# Tuning a nanobody against NudI

The target was the nucleoside triphosphatase NudI, an enzyme of the Nudix hydrolase family.

Target sequence: MRAIIVRDGRLLLVNAYPGDRSDLWCAPGGGVEPGQSLPDNLRREVREECGLTIEVGPLALVNEFHDPESGFHQVDLFFRCAITAGRIDPAWTDPDNVVHSRHFFAPAELGSIRLKPDSLTRVAFGNGGVPHYDPLEVLVP

Starting nanobody (VHH): QVQLVESGGALVQPGGSLRLSCAASGFTVSKYLMRWYRQAPGKEREWVAGMNARGDSTSYEDSVKGRFTISRDDARNTVYLQMNSLKPEDTAVYYCNVLVGEEYWGQGTQVTVSS

The predicted pose of the binder on its target:
């Protein structure tokens, strides 16, 4: 599950893969731990990855990622979120050592980066309403 | 340590051209997002252009599209901004920027477009 965080017209993105193996960006978030609600899982992941406290709002996007060759298939849920406390601190360390880059991108800047899912920009800067659904997006490295 | 050194700023007439250089050290330019920003007197620093790590995707702020081109020389570890059809409103200090986990900035180079 993932957080769509827009502040001052800029979308928060993080590195999709640990290390310097890939230049792919994605929304902050992660897997669901048993025994916690989706919003509670998302608050924890965003705090760990970005040092931010958030309010979790409505579901905005359901996306299916898959890799046809390996058979990997993942459903990803994207929630509109607002920052209630904290700021991006360059010294912040993800305790899992997965996220090392965090940045707010203006819409015009997004054309010079690789990001997934492909619909993220349209959903993030759209007007809300009924959640979007994207089937069978190919996972990329 | 990460360092960026911009050069090539000058006084040019409207309609003229100029190429800025950003010499990088402490990292490999082809591994990271490279960007150009500018700051006019009394204004906030604004994004101008960007190039992804692969070097195959670029984007530009609307007012410079078609006039400015970001490019890169991997052998020299240097990023360029070719600026054509310069206008007085392009007058600013131009900064190179890299996102290596966090942002790093050069000291800037002055571009002045004036009759």
């Amino acid at each position: 599950m993932r957080a769509i965080i827009v502040r001052d017209g800029r979308l928060l993105l993080v590195n999709a893969y640990p290390g310097d193996r890939s230049d792919l960006w994605c929304a902050p978030g992660g897997g669901v731990e048993p025994g916690q609600s989706l919003p509670d899982n998302l608050r924890r992941e965003v705090r760990e990855e970005c040092g931010l406290t958030i309010e979790v709002g409505p579901l905005a996007l359901v996306n299916e990622f898959h890799d046809p060759e390996s058979g990997f298939h993942q459903v990803d849920l994207f929630f509109r979120c607002a920052i209630t406390a904290g700021r991006i601190d360059p010294a912040w360390t993800d305790p899992d050592n997965v996220v090392h880059s965090r940045h707010f991108f203006a819409p015009a800047e997004l054309g010079s980066i690789r990001l997934k899912p492909d619909s993220l920009t349209r959903v993030a800067f759209g007007n809300g309403g009924v959640p979007h659904y994207d089937p069978l997006e190919v996972l990329v490295p | 340590q990460v360092q960026l050194v911009e050069s090539g700023g000058a006084l040019v007439q409207p309609g003229g051209s100029l190429r800025l250089s950003c010499a990088a050290s402490g990292f490999t330019v082809s591994k990271y997002l490279m960007r150009w920003y500018r700051q006019a007197p009394g204004k906030e620093r604004e994004w101008v252009a960007g190039m992804n790590a692969r070097g195959d995707s670029t984007s530009y702020e609307d007012s410079v599209k078609g006039r400015f081109t970001i490019s890169r020389d991997d052998a020299r570890n240097t990023v360029y901004l070719q600026m054509n059809s310069l206008k007085p409103e392009d007058t600013a200090v131009y900064y190179c920027n890299v996102l290596v986990g966090e942002e790093y900035w050069g000291q800037g180079t002055q571009v002045t477009v004036s009759s």

The site on NudI comprised strand residues Ser101, Arg102, His103 and Phe105, helical Ala108 and Glu109, and loops carrying Asp20, Asp23, Trp25, Pro90, His100 and Gly111 through Arg114.

All structures and binding outcomes came from computer models, and none was measured. Each variant was built from and compared with the baseline, the best design so far. Substitutions were always in the nanobody, whose residues are numbered sequentially rather than by an antibody scheme.

## R54P+S59D

In CDR2, Arg54 formed a salt bridge with target Asp23 while lying against the like-charged target Arg114. Ser59 hydrogen-bonded to target Ala108 and Ser112.

With R54P+S59D, predicted binding went down. Pro54 rested on Asp23 and Asp59 on target Gly111 and Ser112. New hydrogen bonds, from binder Tyr37 to target Glu109 and binder Ser57 to the Gly111 backbone, apparently did not offset the lost polar contacts.

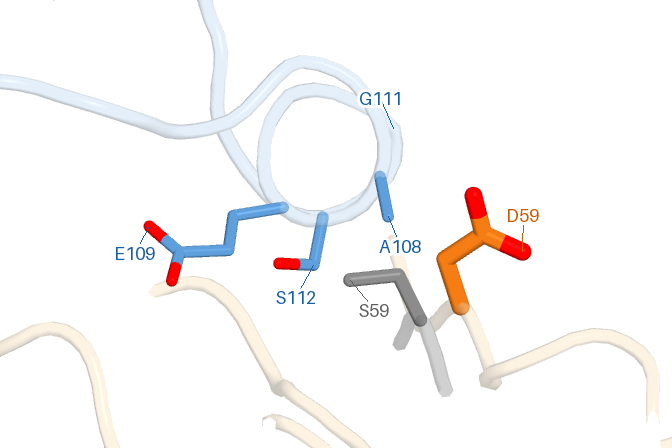
S59D near target Ala108, Glu109, Gly111 and Ser112, with the old side chain gray, the new one orange and target residues blue. Dashes in these pictures mark polar contacts in a single prediction; a bond that most other predictions lack is treated as absent in the text.

## K31L+R54A

Lys31 in CDR1 and Arg54 in CDR2 made salt bridges with target Asp20 and Asp23, respectively.

This variant was predicted to bind far worse, and no reliable complex emerged. Removing two positive charges facing an acidic loop may have cost too much attraction.

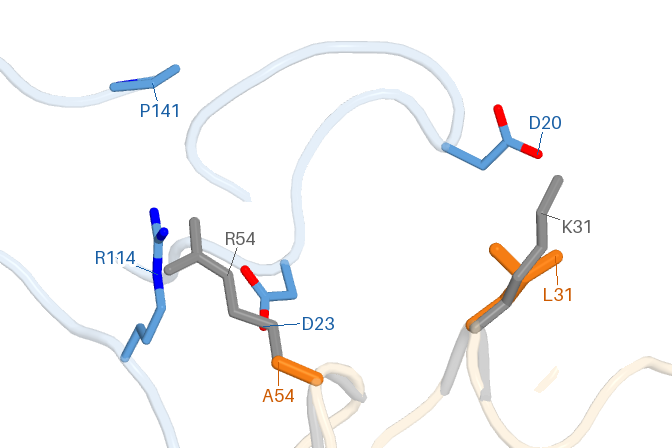
K31L+R54A overlaid on the baseline pose, near target Asp20, Asp23, Arg114 and Pro141.

## L33T+L99D

Leu33 in CDR1 lay against target Phe105 and Ile113, and Leu99 in CDR3 against target Trp25, His103 and Phe105.

Carrying L33T+L99D, the nanobody was expected to be a much weaker binder than the baseline. Its placement became uncertain, plausibly because polar side chains give up favorable contacts with water when buried against a hydrophobic patch.

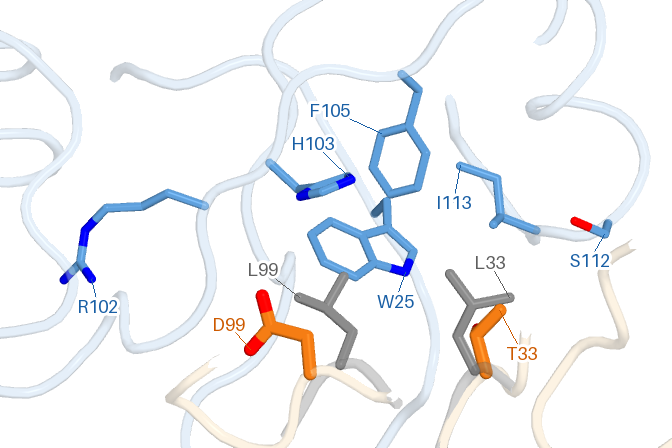
L33T+L99D overlaid on the baseline pose, near target Trp25, His103, Phe105 and Ile113.

## L33V+G50S

Leu33 contacted target Phe105 and Ile113, while Gly50 in CDR2 only grazed target Ser112.

The variant's predicted affinity decreased sharply, leaving no trustworthy contacts to inspect. Valine is hydrophobic but might not reach as far as leucine, and serine might crowd a space that glycine left open.

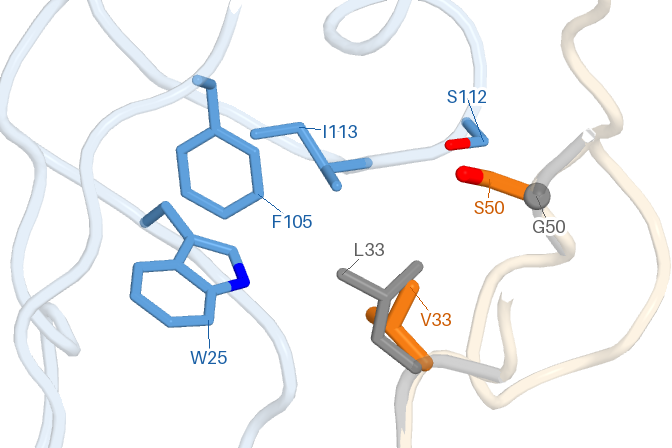
L33V+G50S overlaid on the baseline pose, near target Trp25, Phe105, Ser112 and Ile113.

## L99S+E103N

In CDR3, Leu99 sat against target Trp25, His103 and Phe105, and Glu103 leaned on the same histidine.

Modelled binding fell steeply with L99S+E103N, and the pose was unresolved. A small, polar serine would probably cover the aromatic rings poorly, although its effect was not separated from the asparagine's.

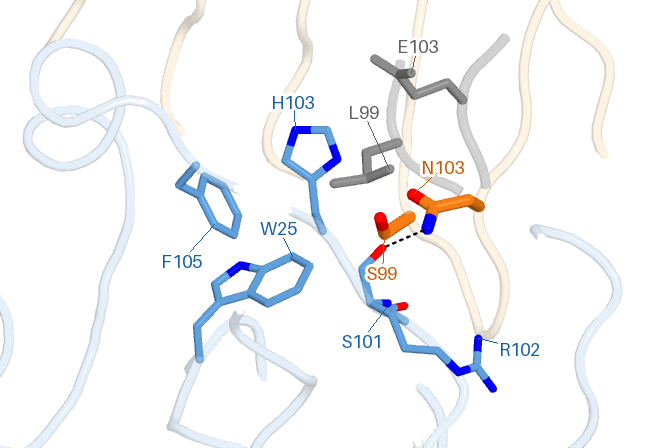
L99S+E103N beside target Trp25, His103 and Phe105.

## L33I+N52D

Leu33 touched target Phe105 and Ile113. Asn52 in CDR2 shared a backbone-to-backbone hydrogen bond with target Ser112.

Here the prediction was much poorer binding, with no dependable pose. Isoleucine branches closer to the backbone than leucine and may have fitted differently. Aspartate could in principle keep the backbone bond, but might be repelled by target Asp23.

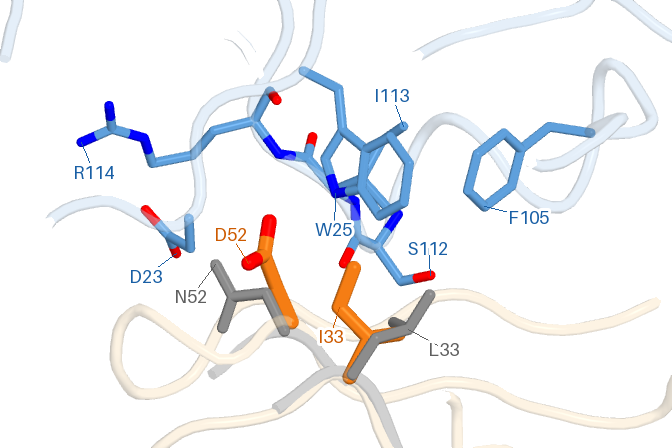
L33I+N52D overlaid on the baseline pose, near target Asp23, Phe105, Ser112 and Ile113.

## S57D+T58S

Ser57 and Thr58 in CDR2 both made only glancing contact with target Gly111 and Ser112.

With these substitutions, the nanobody was predicted to be a weaker binder than the baseline. The new residues remained just as peripheral, so the contacts did not explain the decline.

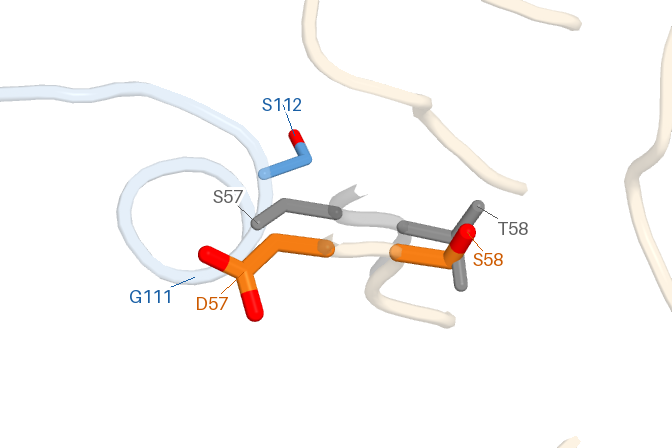
S57D+T58S beside target Gly111 and Ser112.

## G101N+E103Q

In CDR3, Gly101 skimmed target His100, Ser101 and Arg102, while Glu103 rested on target His103.

Computed affinity was roughly maintained, and the starting design remained the baseline. Asn101 settled against His100, Gln103 kept the His103 contact, and binder Val100 gained a backbone hydrogen bond to target Ser101. The charge at binder position 103 thus seemed dispensable here, and extra contacts brought no clear benefit.

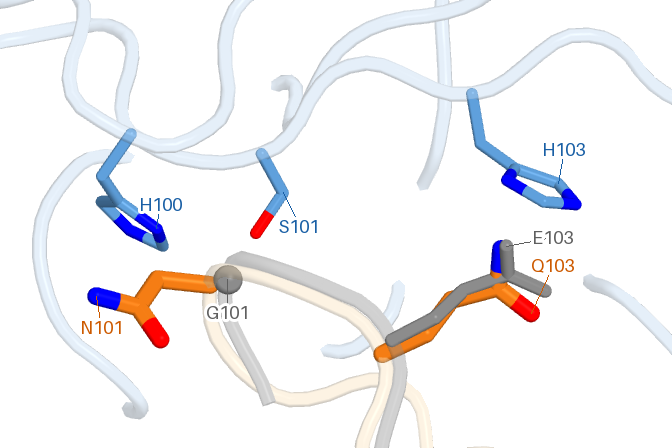
G101N+E103Q beside target His100, Ser101 and His103.

## G50P+N52G

Gly50 lay at the edge of target Ser112, whose backbone hydrogen-bonded to that of binder Asn52.

Predicted binding dropped a long way with G50P+N52G, and the nanobody could not be placed reliably. Proline restricts a backbone and glycine loosens it, so either might have disturbed the shape of CDR2.

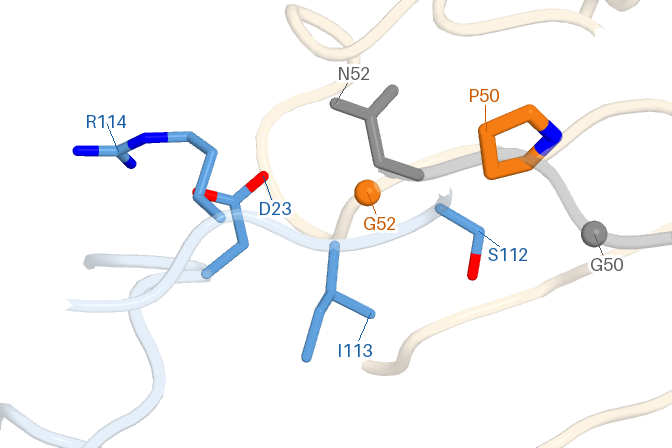
G50P+N52G beside target Asp23, Ser112, Ile113 and Arg114.

## L33F+E103N

Leu33 nestled against target Phe105 and Ile113, and binder Glu103 against target His103.

This variant bound far worse in the calculations, without a convincing pose. The phenyl ring may have been too bulky, or the shorter asparagine may have lost its reach to the histidine.

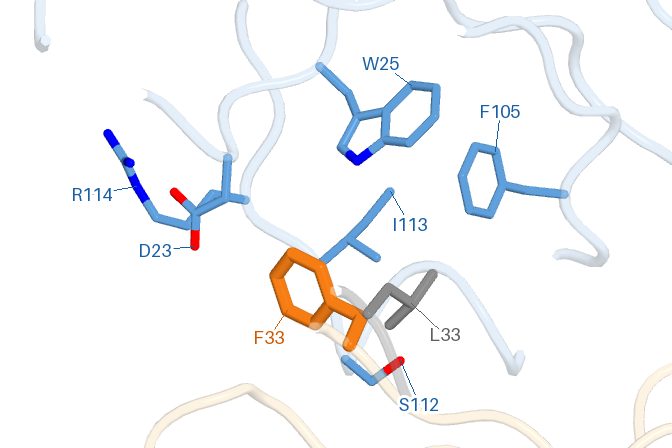
L33F beside target Trp25, Phe105, Ser112 and Ile113.

## S57D+G101E

Ser57 brushed target Gly111 and Ser112, and binder Gly101 lightly touched target His100 through Arg102.

Carrying S57D+G101E, the nanobody was expected to bind much more weakly than the baseline. No clear complex was available to explain why. Both variants containing Asp57 had lost ground, hinting that a negative charge was unwelcome there.

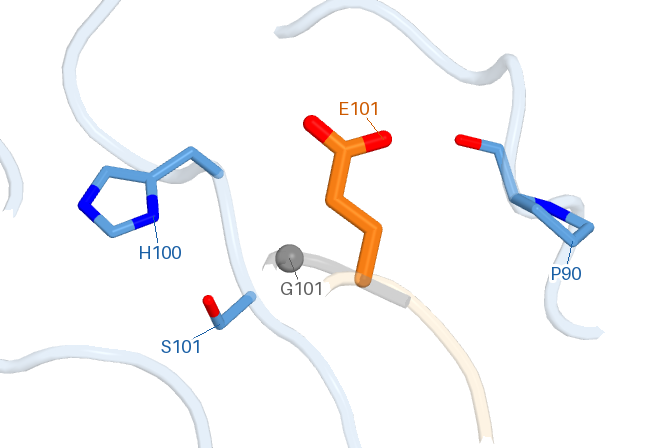
G101E beside target Pro90, His100 and Ser101.

## L33I+L99W

Leu33 and Leu99 shared target Phe105, with the former also meeting Ile113 and the latter Trp25 and His103.

Predicted affinity decreased greatly, and the binding geometry was uncertain. Both replacements were hydrophobic, suggesting that this patch was sensitive to size and shape as well.

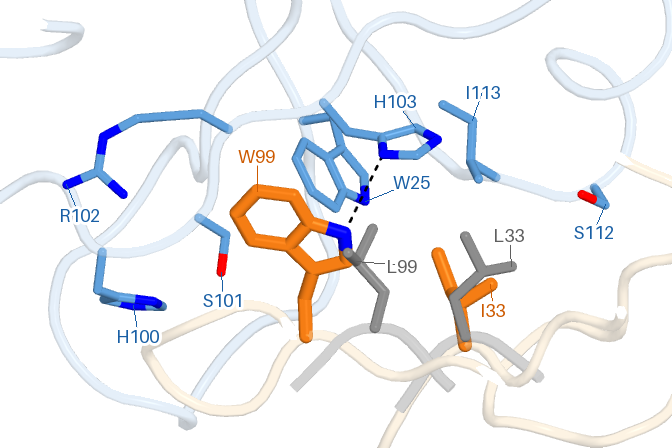
L33I+L99W beside target Trp25, His103, Ser112 and Ile113.

## R35N+L99I

Arg35 in CDR1 hydrogen-bonded to target His103 and formed a salt bridge with target Glu109. Leu99 touched target Trp25, His103 and Phe105.

With R35N+L99I, modelled binding went down sharply, and no pose was credible. Short, neutral asparagine could not reproduce the salt bridge, and isoleucine may also have altered the packing.

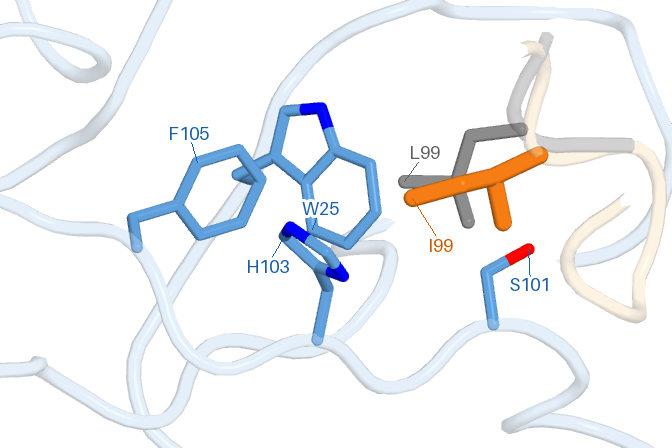
L99I beside target Trp25, Ser101, His103 and Phe105.

## R54P+S57L

Arg54 paired with target Asp23 but sat close to target Arg114, while Ser57 scarcely reached target Gly111 and Ser112.

This variant was predicted to bind better and became the baseline. Pro54 rested on Asp23, and Leu57 lay across target Ser112, Ile113 and Arg114. Added packing and relief of charge repulsion probably outweighed the lost salt bridge. The contrast with R54P+S59D pointed toward the leucine, although neither substitution was tested alone.

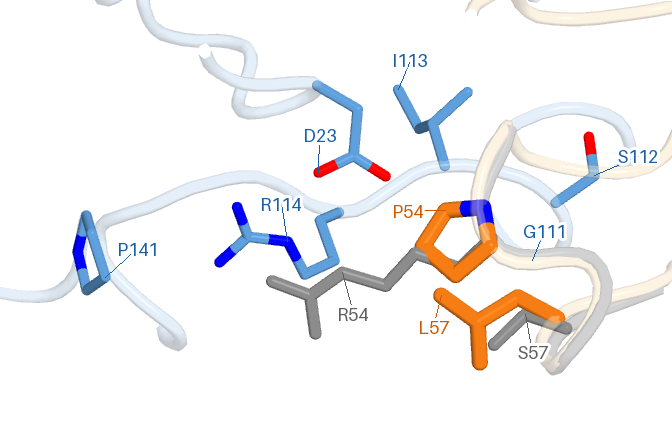
R54P+S57L beside target Asp23, Ser112, Ile113 and Arg114.

## A53G+S59D

In the new baseline's CDR2, Ala53 touched target Asp23. Ser59 hydrogen-bonded to target Ala108 and Ser112 and lay against Gly111 and Ser112.

Carrying A53G+S59D, the nanobody was predicted to be a stronger binder, and it became the baseline in turn. Gly53 largely let go of Asp23, and Asp59 kept the packing without the hydrogen bonds. Binder Tyr37 gained a hydrogen bond to target Glu109, Leu99 regained contact with target Phe105, and Leu33 lost one with target Ser112.

The Tyr37 bond appeared in both S59D variants despite their opposite outcomes, so it could not explain the gain alone. The surrounding CDR2 residues may have determined how well the interface settled.

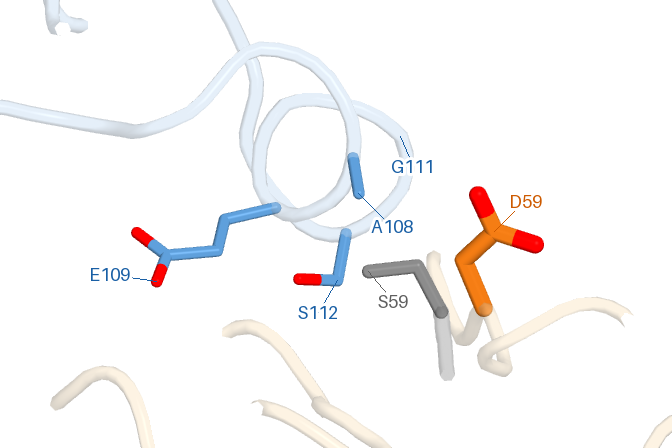
S59D beside target Ala108, Glu109, Gly111 and Ser112.

## G53A+L99D

Gly53, here returned to alanine, had only grazed target Asp23. Leu99 covered target Trp25, His103 and Phe105.

Computed affinity decreased steeply, with no well-defined complex. Alanine had been tolerated in earlier baselines, making a charge against the aromatic patch the likelier cause.

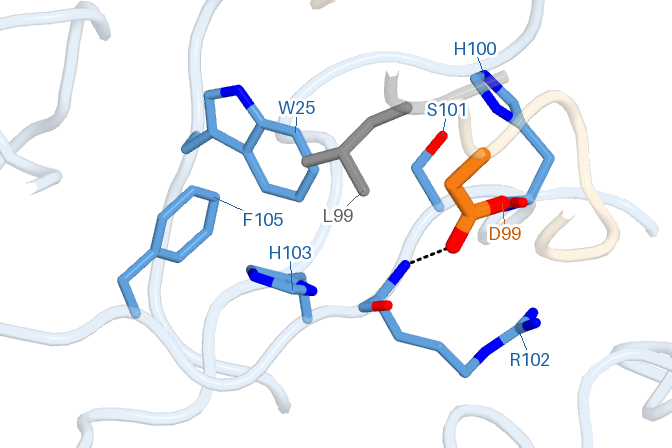
L99D beside target Trp25, His103 and Phe105.

## R35L+L57F

Arg35 made polar bonds to target His103 and Glu109, and Leu57 contacted target Ser112, Ile113 and Arg114.

Predicted binding fell far below the baseline with R35L+L57F, and the pose was unreliable. Leucine could supply neither of arginine's polar interactions, a plausible cause, though phenylalanine's bulk may have contributed.

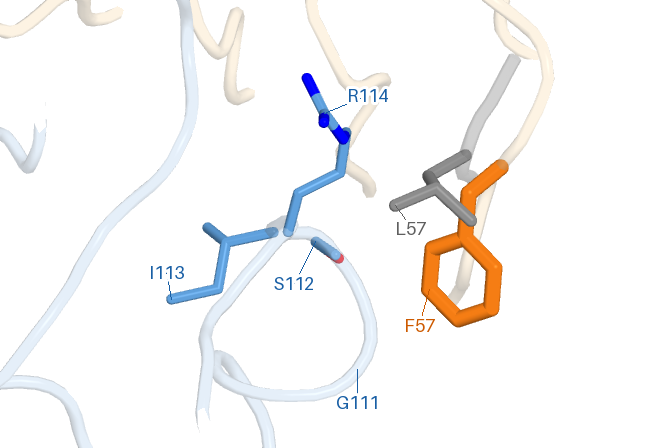
L57F beside target Gly111, Ser112, Ile113 and Arg114.

## L33I+G50H

Leu33 still met target Phe105 and Ile113, and Gly50 just reached target Ser112.

This variant was predicted to bind much worse, without a settled orientation. Histidine may have been too large for glycine's space, and isoleucine may again have fitted poorly.

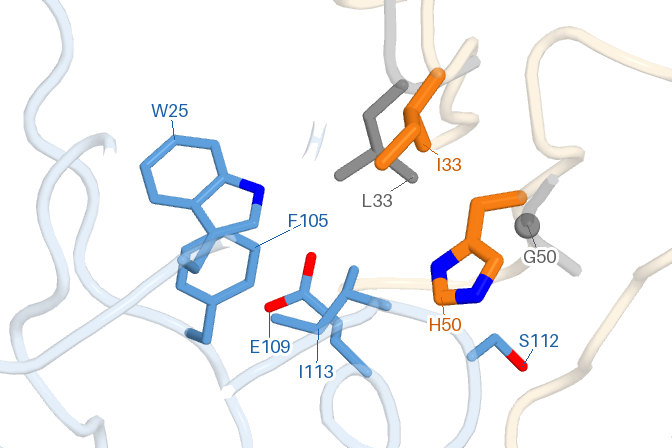
L33I+G50H beside target Trp25, Phe105, Glu109, Ser112 and Ile113.

## A53G+R54P+S57L+S59D

The best design combined R54P+S57L with A53G+S59D, all in CDR2. It was predicted to bind far better than the starting nanobody, and its interface was modelled with confidence.

Final sequence: QVQLVESGGALVQPGGSLRLSCAASGFTVSKYLMRWYRQAPGKEREWVAGMNGPGDLTDYEDSVKGRFTISRDDARNTVYLQMNSLKPEDTAVYYCNVLVGEEYWGQGTQVTVSS

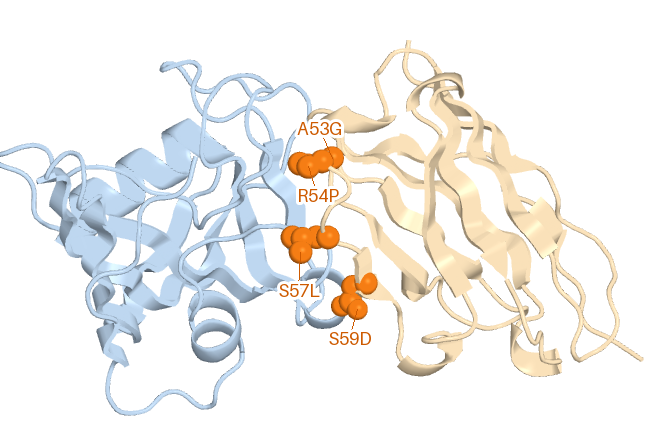
The whole final complex, with the target pale blue, the binder pale orange and the side chains that differ from the start as orange spheres.

## What NudI wanted from a binder

The predictions favored a core of binder Leu33 and Leu99 against target Trp25, His103, Phe105 and Ile113, with the long, positive Arg35 reaching target His103 and Glu109. Every variant that changed one of these binder residues fared far worse, even with a similar side chain, although each also carried a second substitution. Framework Tyr37 and Trp47 added contacts to the target helix, while binder Glu102 and Glu103 touched target Pro90 and His103.

In CDR2, the predictions favored keeping Gly50 and Asn52, the latter finally hydrogen-bonding to both target Asp23 and Ser112. They also favored an aliphatic Leu57 against the target loop from Ser112 to Arg114, in combination with Gly53, Pro54 and Asp59. The starting salt bridges to target Asp20 and Asp23 were absent from the final model.

The predictions argued against polar or reshaped side chains at binder positions 33 and 99, a neutral residue at 35, anything larger than glycine at 50, and aspartate at 57. They also supported judging substitutions in context, since R54P and S59D lowered predicted binding as a pair yet both belonged to the best design.